# Mutations at the interface of a nanobody and a Cyanovirin-N domain-containing protein

The target was a Cyanovirin-N domain-containing protein from *Rhypophila decipiens*, and the sequence used may represent a single domain.

Target sequence: MHFAAAATAAIVLMARSALASPVASPSSSVPTVAPTSVMLGEILSEAESAAKDAELAAAGVAVDESVLAFSAGDAEGSLDKRSYLGTCGSCGIATVNGEYALECRCRNSAGAVDWTRIVLNRCLANANGQLDWRRNGGFQGSCSSYVLEGNRNFQSKCRNNAGATNWAWAKNLEERIHNWNGVLGCDV

Starting nanobody (VHH), 121 residues: QVQLQESGGGLVQAGGSLRLSCAASGRTFGTESMGWFRQAPGKEREFVAAISVSDGSTNYADSVKGRFTISRDNAKNTVYLQMNSLKPEDTAVYYCAAQEEVSESSPAHYWGQGTQVTVSS

In silico complex, binder last:
């Protein structure tokens, strides 16, 4: 059941048939084509998005989406890949089926803002107690817990080759995670 | 408690090289790794490089791979950052850091006071 919430302004929304598709994509088309080196995440479902929005509202967190720019500087030609720090808000780490994911509200080229996430196991590996970029690296097989500072500096407690467990140094997620036309993805 | 003192910062022309040093003193046992972070004006502090005390393995941020080299002199408890092919984007205050033994709840790091590196174009 969707509302119909749409039905809030109610008037014409059902006429758009936007709800006919069970698409979890942005309110516009999916990103054009990401290079094969990019692991694309997903757009959150309507239900998940509503839950996230409710969490923010309950916490009293105001998000100024007017600062989420496609800084037009690169013109429309850069629509596929953007830094997420300037084009996404409300970023944080969620646990999805036991796996850590970066989740943000990201603006796409059409100006729509949707929740998106990328599961970090698809992007990171544990290399001798430190985080390294690796396709399907599965770092959580030997790392646990996390800290995220400044929406980009990610740490986890990782086992090294000697068997000791220590906090890895911060990995700047912006090095390889980008907003691909409203969808988070990592270039690994 | 470990005390960290950086040195070697300064002004350098783009394309040039600079070597930072970080001397550790005080209680240095229990340190698992040492590293470098940097902070440019208006930006958050970001990781640059780290070296493991136990086996010397290294880790680098993508932005500095191939240009910067971290090394350690165990006899002097000193860590070095050799910075080659410097770019204006490398301009920042560089902080030495030491990672201590596992904290159950959060990372435990010790920080130096920082040394300014300025790369002119």

Residues are numbered sequentially along each chain, not by an antibody scheme. The site on the target included strands carrying V147, Q155, N166 and W167, loops carrying N128 and W169, and the helical residues E175 and R176. The nanobody met it with both its complementarity-determining regions (CDRs) and its framework. All structures, gains, losses and neutral effects described here were computed, not measured. Each design was made from the running best, initially the starting nanobody, and compared with it.

## A50D

With A50D in CDR2, predicted binding was weaker. Alanine had rested against target W169, whereas aspartate hydrogen-bonded to it, and the bonds from binder S33 to W169 and binder D62 to target E175 disappeared. A larger, charged group probably suited the space beside the indole ring poorly. Alanine was kept.

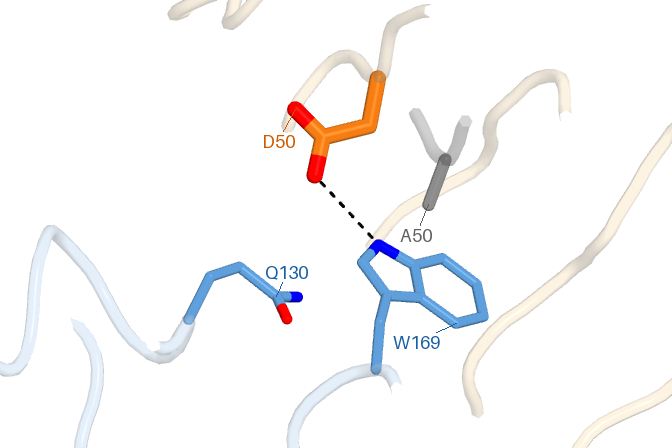
A50D beside target Q130 and W169, with the old side chain gray, the new one orange and target residues blue. Each close-up shows one of several predicted models, with close polar atoms joined by dashes; the text follows the consensus of the predictions, so the two can differ.

## Q99A

The CDR3 mutation Q99A was predicted to be severely damaging. Glutamine had hydrogen-bonded to the backbone of target W167 while lying against W169, and without it the nanobody could not be placed reliably. Its long, amide-tipped side chain may have anchored CDR3, and it stayed in the running best.

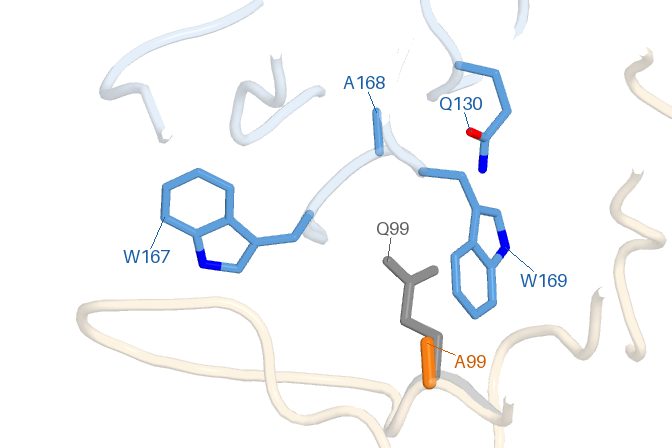
Q99A with target Q130, W167, A168 and W169.

## E32Y

Predicted affinity was about the same after E32Y in CDR1, which was not adopted. Glutamate had touched target N166, but tyrosine found no stable partner. Hydrogen bonds from binder S33, S57 and S106 were also lost, so the contacts did not explain the neutral result.

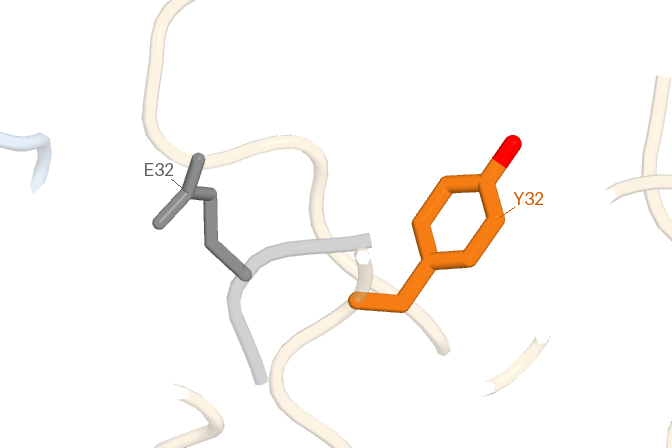
E32Y, with the old binder laid onto the new pose and no target residue near enough to draw.

## E32A + H109Q

Combining E32A in CDR1 with H109Q in CDR3 decreased predicted affinity. The original side chains had lain against target N166 and W169, respectively, and the variant's position on the target was uncertain. The loss could not be assigned to either mutation, and both were dropped.

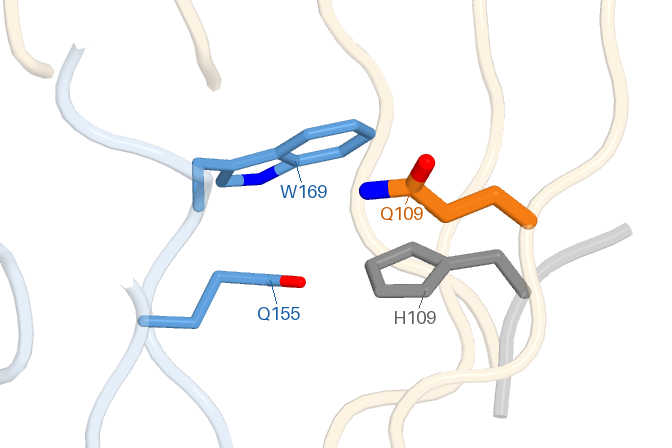
H109Q near target Q155 and W169.

## S33G + S57T

Predicted binding was stronger with S33G in CDR1 and S57T in CDR2, and this design became the running best. Glycine gave up serine's hydrogen bond to target W169, while position 57 switched its bond from target N128 to N160, as did binder D55. In the shifted pose, binder Q99 gained a hydrogen bond to target Q155, and binder E101 a salt bridge to target K157. The rearrangement may have supplied the benefit, but neither mutation was tested alone.

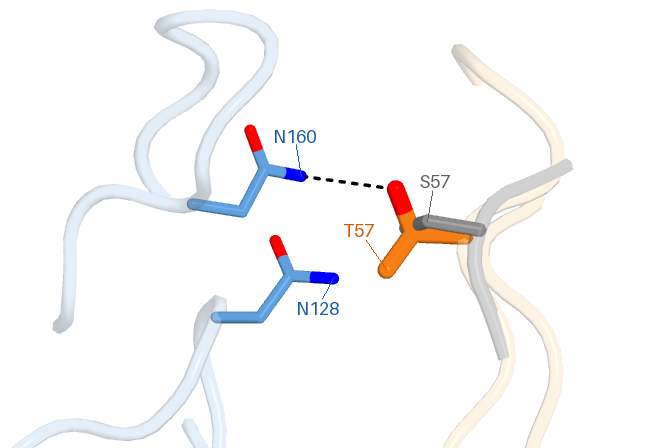
S57T with target N128 and N160, the old binder laid onto the new pose.

## H109Y

H109Y in CDR3 increased predicted affinity and was carried forward. Like histidine, tyrosine hydrogen-bonded to target Q155 and lay against W169. The pose moved again, restoring contact between binder D62 and target E175 at the expense of contacts with target N160 and Q130. Tyrosine's longer reach may have let it keep the same partners in a more favorable overall orientation.

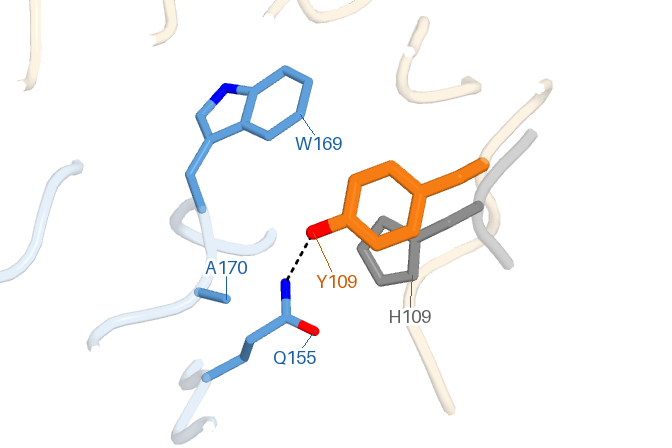
H109Y beside target Q155, W169 and A170.

## Y109R

At the same position, Y109R weakened predicted binding. Arginine kept the hydrogen bond to target Q155 and added a salt bridge to E149, but no longer rested on W169. The charge pair apparently did not compensate for aromatic packing in this pose, and tyrosine was retained.

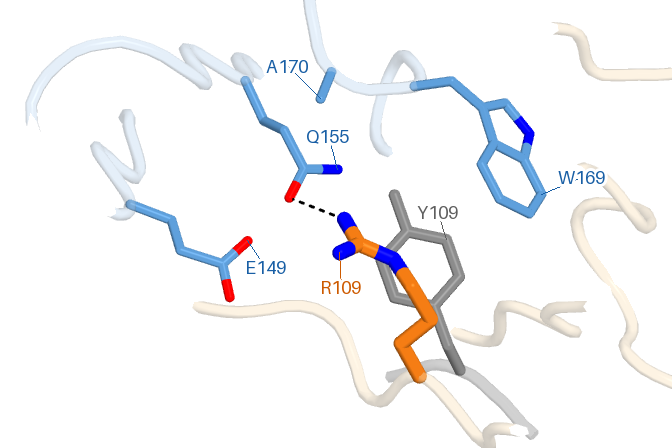
Y109R with target E149, Q155, W169 and A170.

## A98G + Y109N

Predicted affinity decreased sharply with the CDR3 pair A98G + Y109N, which was discarded. Position 98 only grazed target W169 before and after, while asparagine made only marginal contact with target Q155 and W169. The pose shifted, and binder F47 lost its packing against W169. Shorter reach at 109 and greater flexibility at 98 could each have contributed.

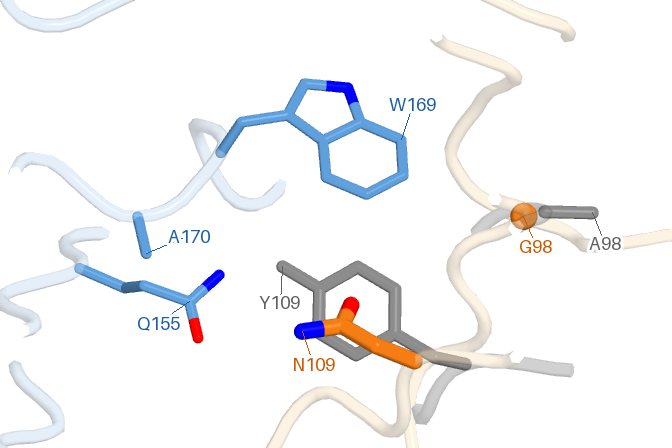
A98G + Y109N near target Q155, W169 and A170.

## P107H + Y109H

P107H + Y109H, both in CDR3, gave much weaker predicted binding and was not kept. Proline had nestled against target V147, Q155 and W167, and tyrosine against Q155 and W169; the variant had no dependable pose. Because earlier designs had accommodated H109, the loss of proline was the likelier cause of the disruption, although it was not isolated.

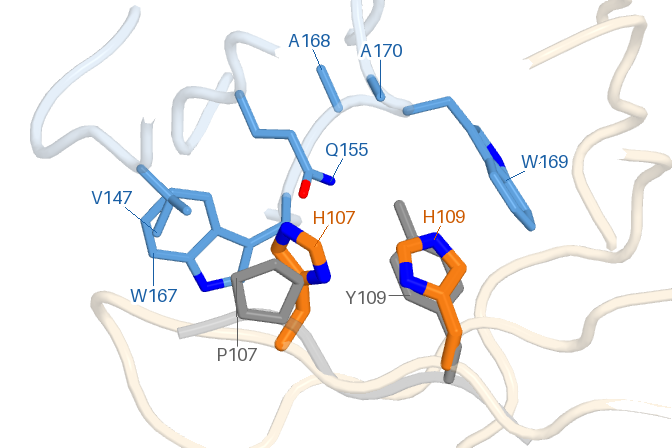
P107H + Y109H laid onto the earlier pose, with target residues including V147, Q155, W167 and W169.

## S103H + P107Y

The CDR3 combination S103H + P107Y was predicted to be highly damaging and was rejected. Binder S103 had hydrogen-bonded through its backbone to target W167, which P107 also touched. No reliable complex emerged after mutation. As in the preceding design, a bulky ring may have substituted poorly for compact, rigid proline, but S103H could share responsibility.

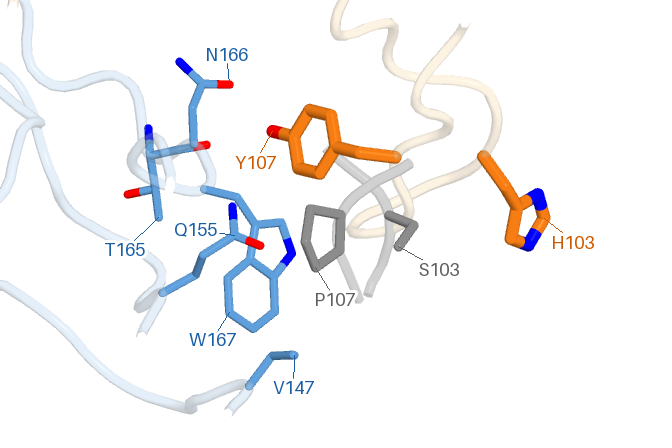
S103H + P107Y laid onto the earlier pose, with target V147, Q155, T165, N166 and W167.

## Y109S

Y109S in CDR3 was predicted to be tolerated, with little change in affinity. Serine kept neither of tyrosine's contacts with target Q155 and W169. Instead the nanobody shifted, losing contact between its D62 and target E175 but forming hydrogen bonds from its D55 to target N160 and from its N59 to the backbone of target A127 and N128. These may have offset the losses. The running best kept tyrosine.

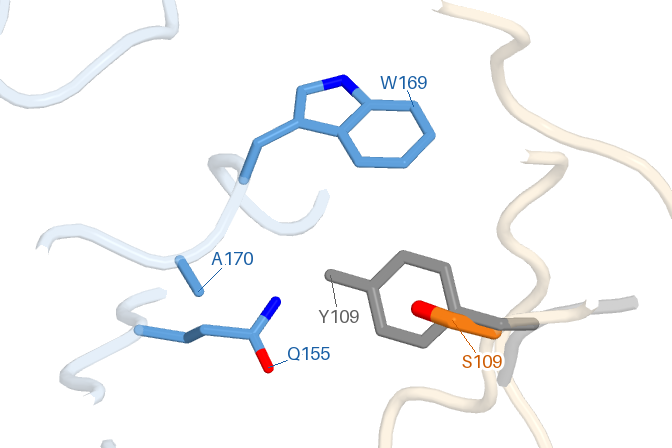
Y109S with target Q155, W169 and A170.

## F29S + V53W

Together, F29S in CDR1 and V53W in CDR2 left predicted binding essentially unchanged. Neither position engaged the target consistently before or after, which probably explained why such large changes in size mattered little. Neither was carried forward.

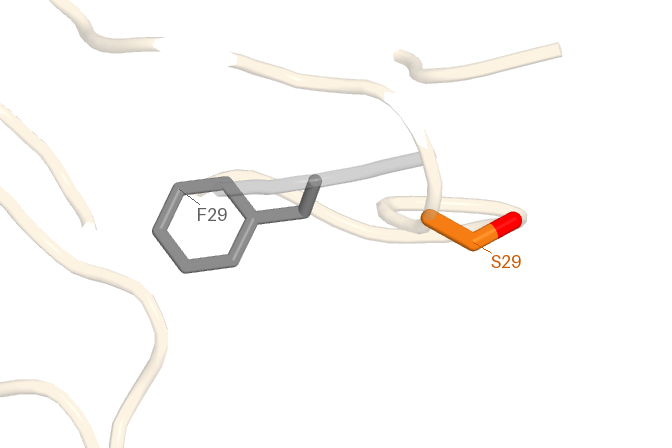
F29S, with the old binder laid onto the new pose and no target residue within drawing range.

## A97L

A97L, at the base of CDR3, had a neutral effect on predicted affinity. Leucine pressed against target W169, which alanine had only brushed, and binder R45 gained a salt bridge to target E149. The added contacts brought no evident benefit, and alanine remained.

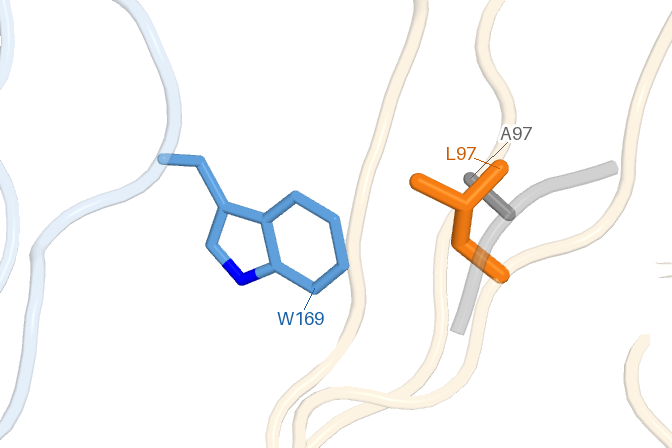
A97L beside target W169.

## Y109F

Predicted binding became far weaker with Y109F in CDR3, so tyrosine stayed. Phenylalanine preserved the packing against target W169 but lacked the hydroxyl that had bonded to Q155. A ring here may need a polar group to satisfy the neighboring glutamine. The bond was not universally required, however, since the serine variant had managed without it in a different pose.

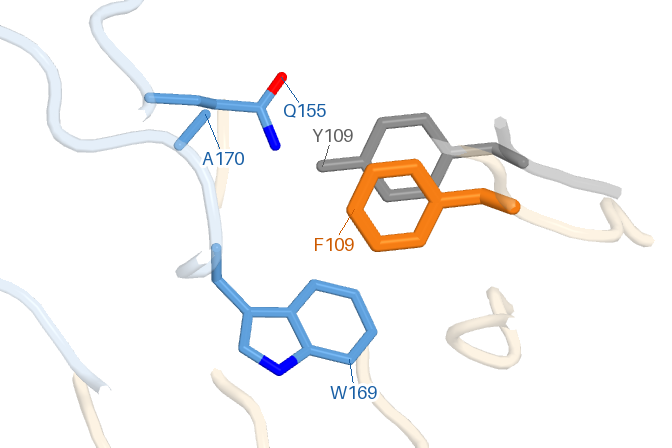
Y109F near target Q155, W169 and A170.

## S52R

In CDR2, S52R was predicted to be advantageous and entered the running best. Serine had made no lasting contact, whereas arginine lay along target N128 and hydrogen-bonded to its backbone. Its length probably bridged a gap that serine could not span. Elsewhere, binder N59 and A97 gained packing against target Q130 and W169, respectively, and binder Y109 bonded to the backbone of target A170.

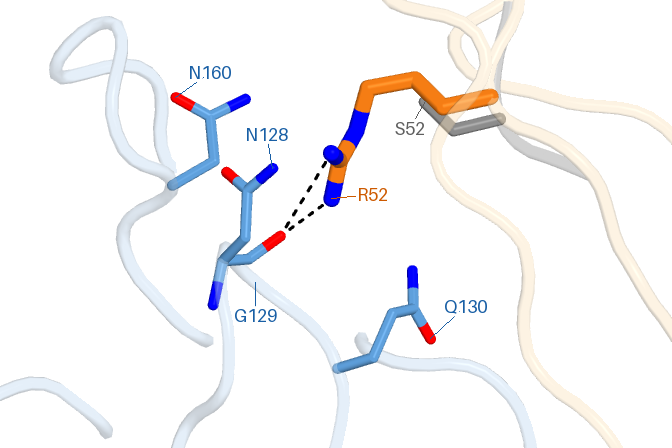
S52R with target N128, G129, Q130 and N160.

## E32Y + V102D

Predicted affinity hardly changed with E32Y in CDR1 and V102D in CDR3, and the pair was set aside. Tyrosine touched target N166 as glutamate had. Valine had skimmed target N166 and W167, and aspartate similarly skimmed T165 and N166. A new backbone hydrogen bond from binder S103 to target K157 may have balanced the loss of the recently gained A97 and Y109 contacts.

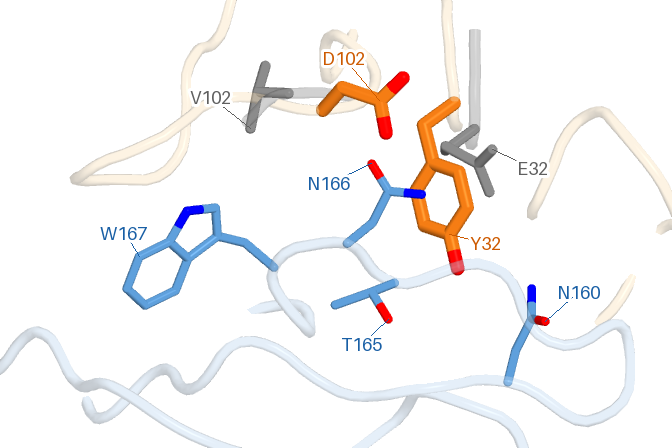
E32Y + V102D with target N160, T165, N166 and W167.

## T57S + V102D

Pairing the CDR2 reversion T57S with V102D in CDR3 strengthened predicted binding, and both were kept. Threonine had by now been hydrogen-bonding to target N128, which serine scarcely reached. Aspartate bonded through its backbone to target N166, binder E44 gained contact with target G150, and binder Y109 lost its bond to target A170. V102D had been part of a neutral pair before and formed no salt bridge here, so the gain could not be credited to it alone or to its charge.

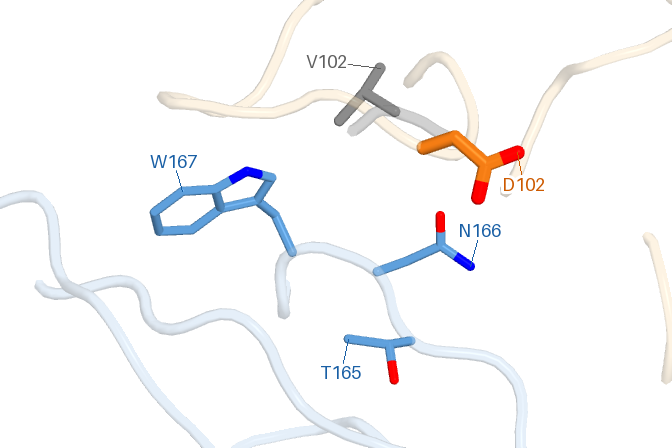
V102D beside target T165, N166 and W167.

## A50I

A50I in CDR2 caused a large decrease in predicted affinity and was not retained. Isoleucine kept alanine's contact with target W169 and also reached Q130, while new hydrogen bonds appeared elsewhere. These contacts did not account for the loss. Taken with A50D, the result suggested that there was little room beyond a methyl group.

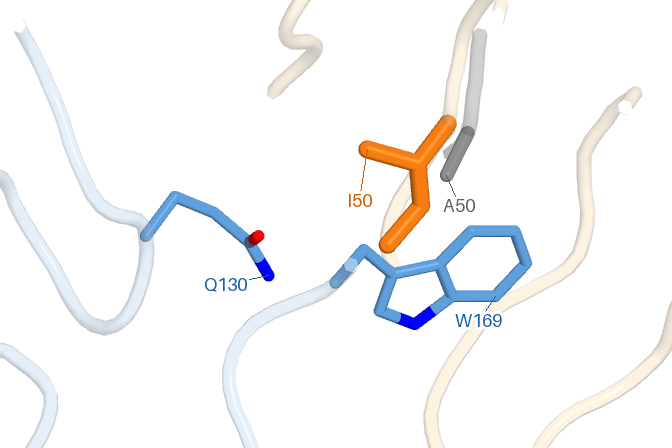
A50I beside target Q130 and W169.

## S33G + S52R + V102D + H109Y

The best design overall came from the T57S + V102D step. With position 57 back to serine, it differed from the start by S33G + S52R + V102D + H109Y. Its predicted binding was much stronger than that of the starting nanobody, and its interface was modelled with confidence.

Final sequence: QVQLQESGGGLVQAGGSLRLSCAASGRTFGTEGMGWFRQAPGKEREFVAAIRVSDGSTNYADSVKGRFTISRDNAKNTVYLQMNSLKPEDTAVYYCAAQEEDSESSPAYYWGQGTQVTVSS

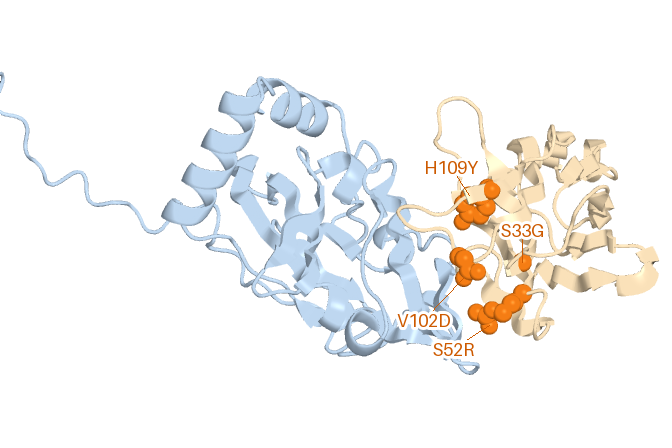
The whole final complex, with the target pale blue, the binder pale orange and side chains that differ from the start as orange spheres.

The predictions favored a binder that surrounded target W169 with aromatic F37, F47 and Y109, a small alanine at 50, and a glutamine at 99 that also bonded to the backbone of target W167. Tyrosine suited position 109 by combining packing with a hydrogen bond to target Q155, although serine was tolerated in another pose. Along the target's strands, the favored CDR3 had a compact proline at 107 and backbone hydrogen bonds from 102, 103 and 106. At the edges, a long hydrogen-bond donor at 52 reached target N128, while framework E44 and D62 formed salt bridges with target R152 and R176, respectively.

The predictions argued against enlarging binder A50, truncating Q99, or placing phenylalanine or arginine at 109. On the less certain evidence of paired mutations, they also disfavored bulky rings at 107 and asparagine at 109. Extra contacts alone, as with A97L and A50I, did not ensure stronger predicted binding.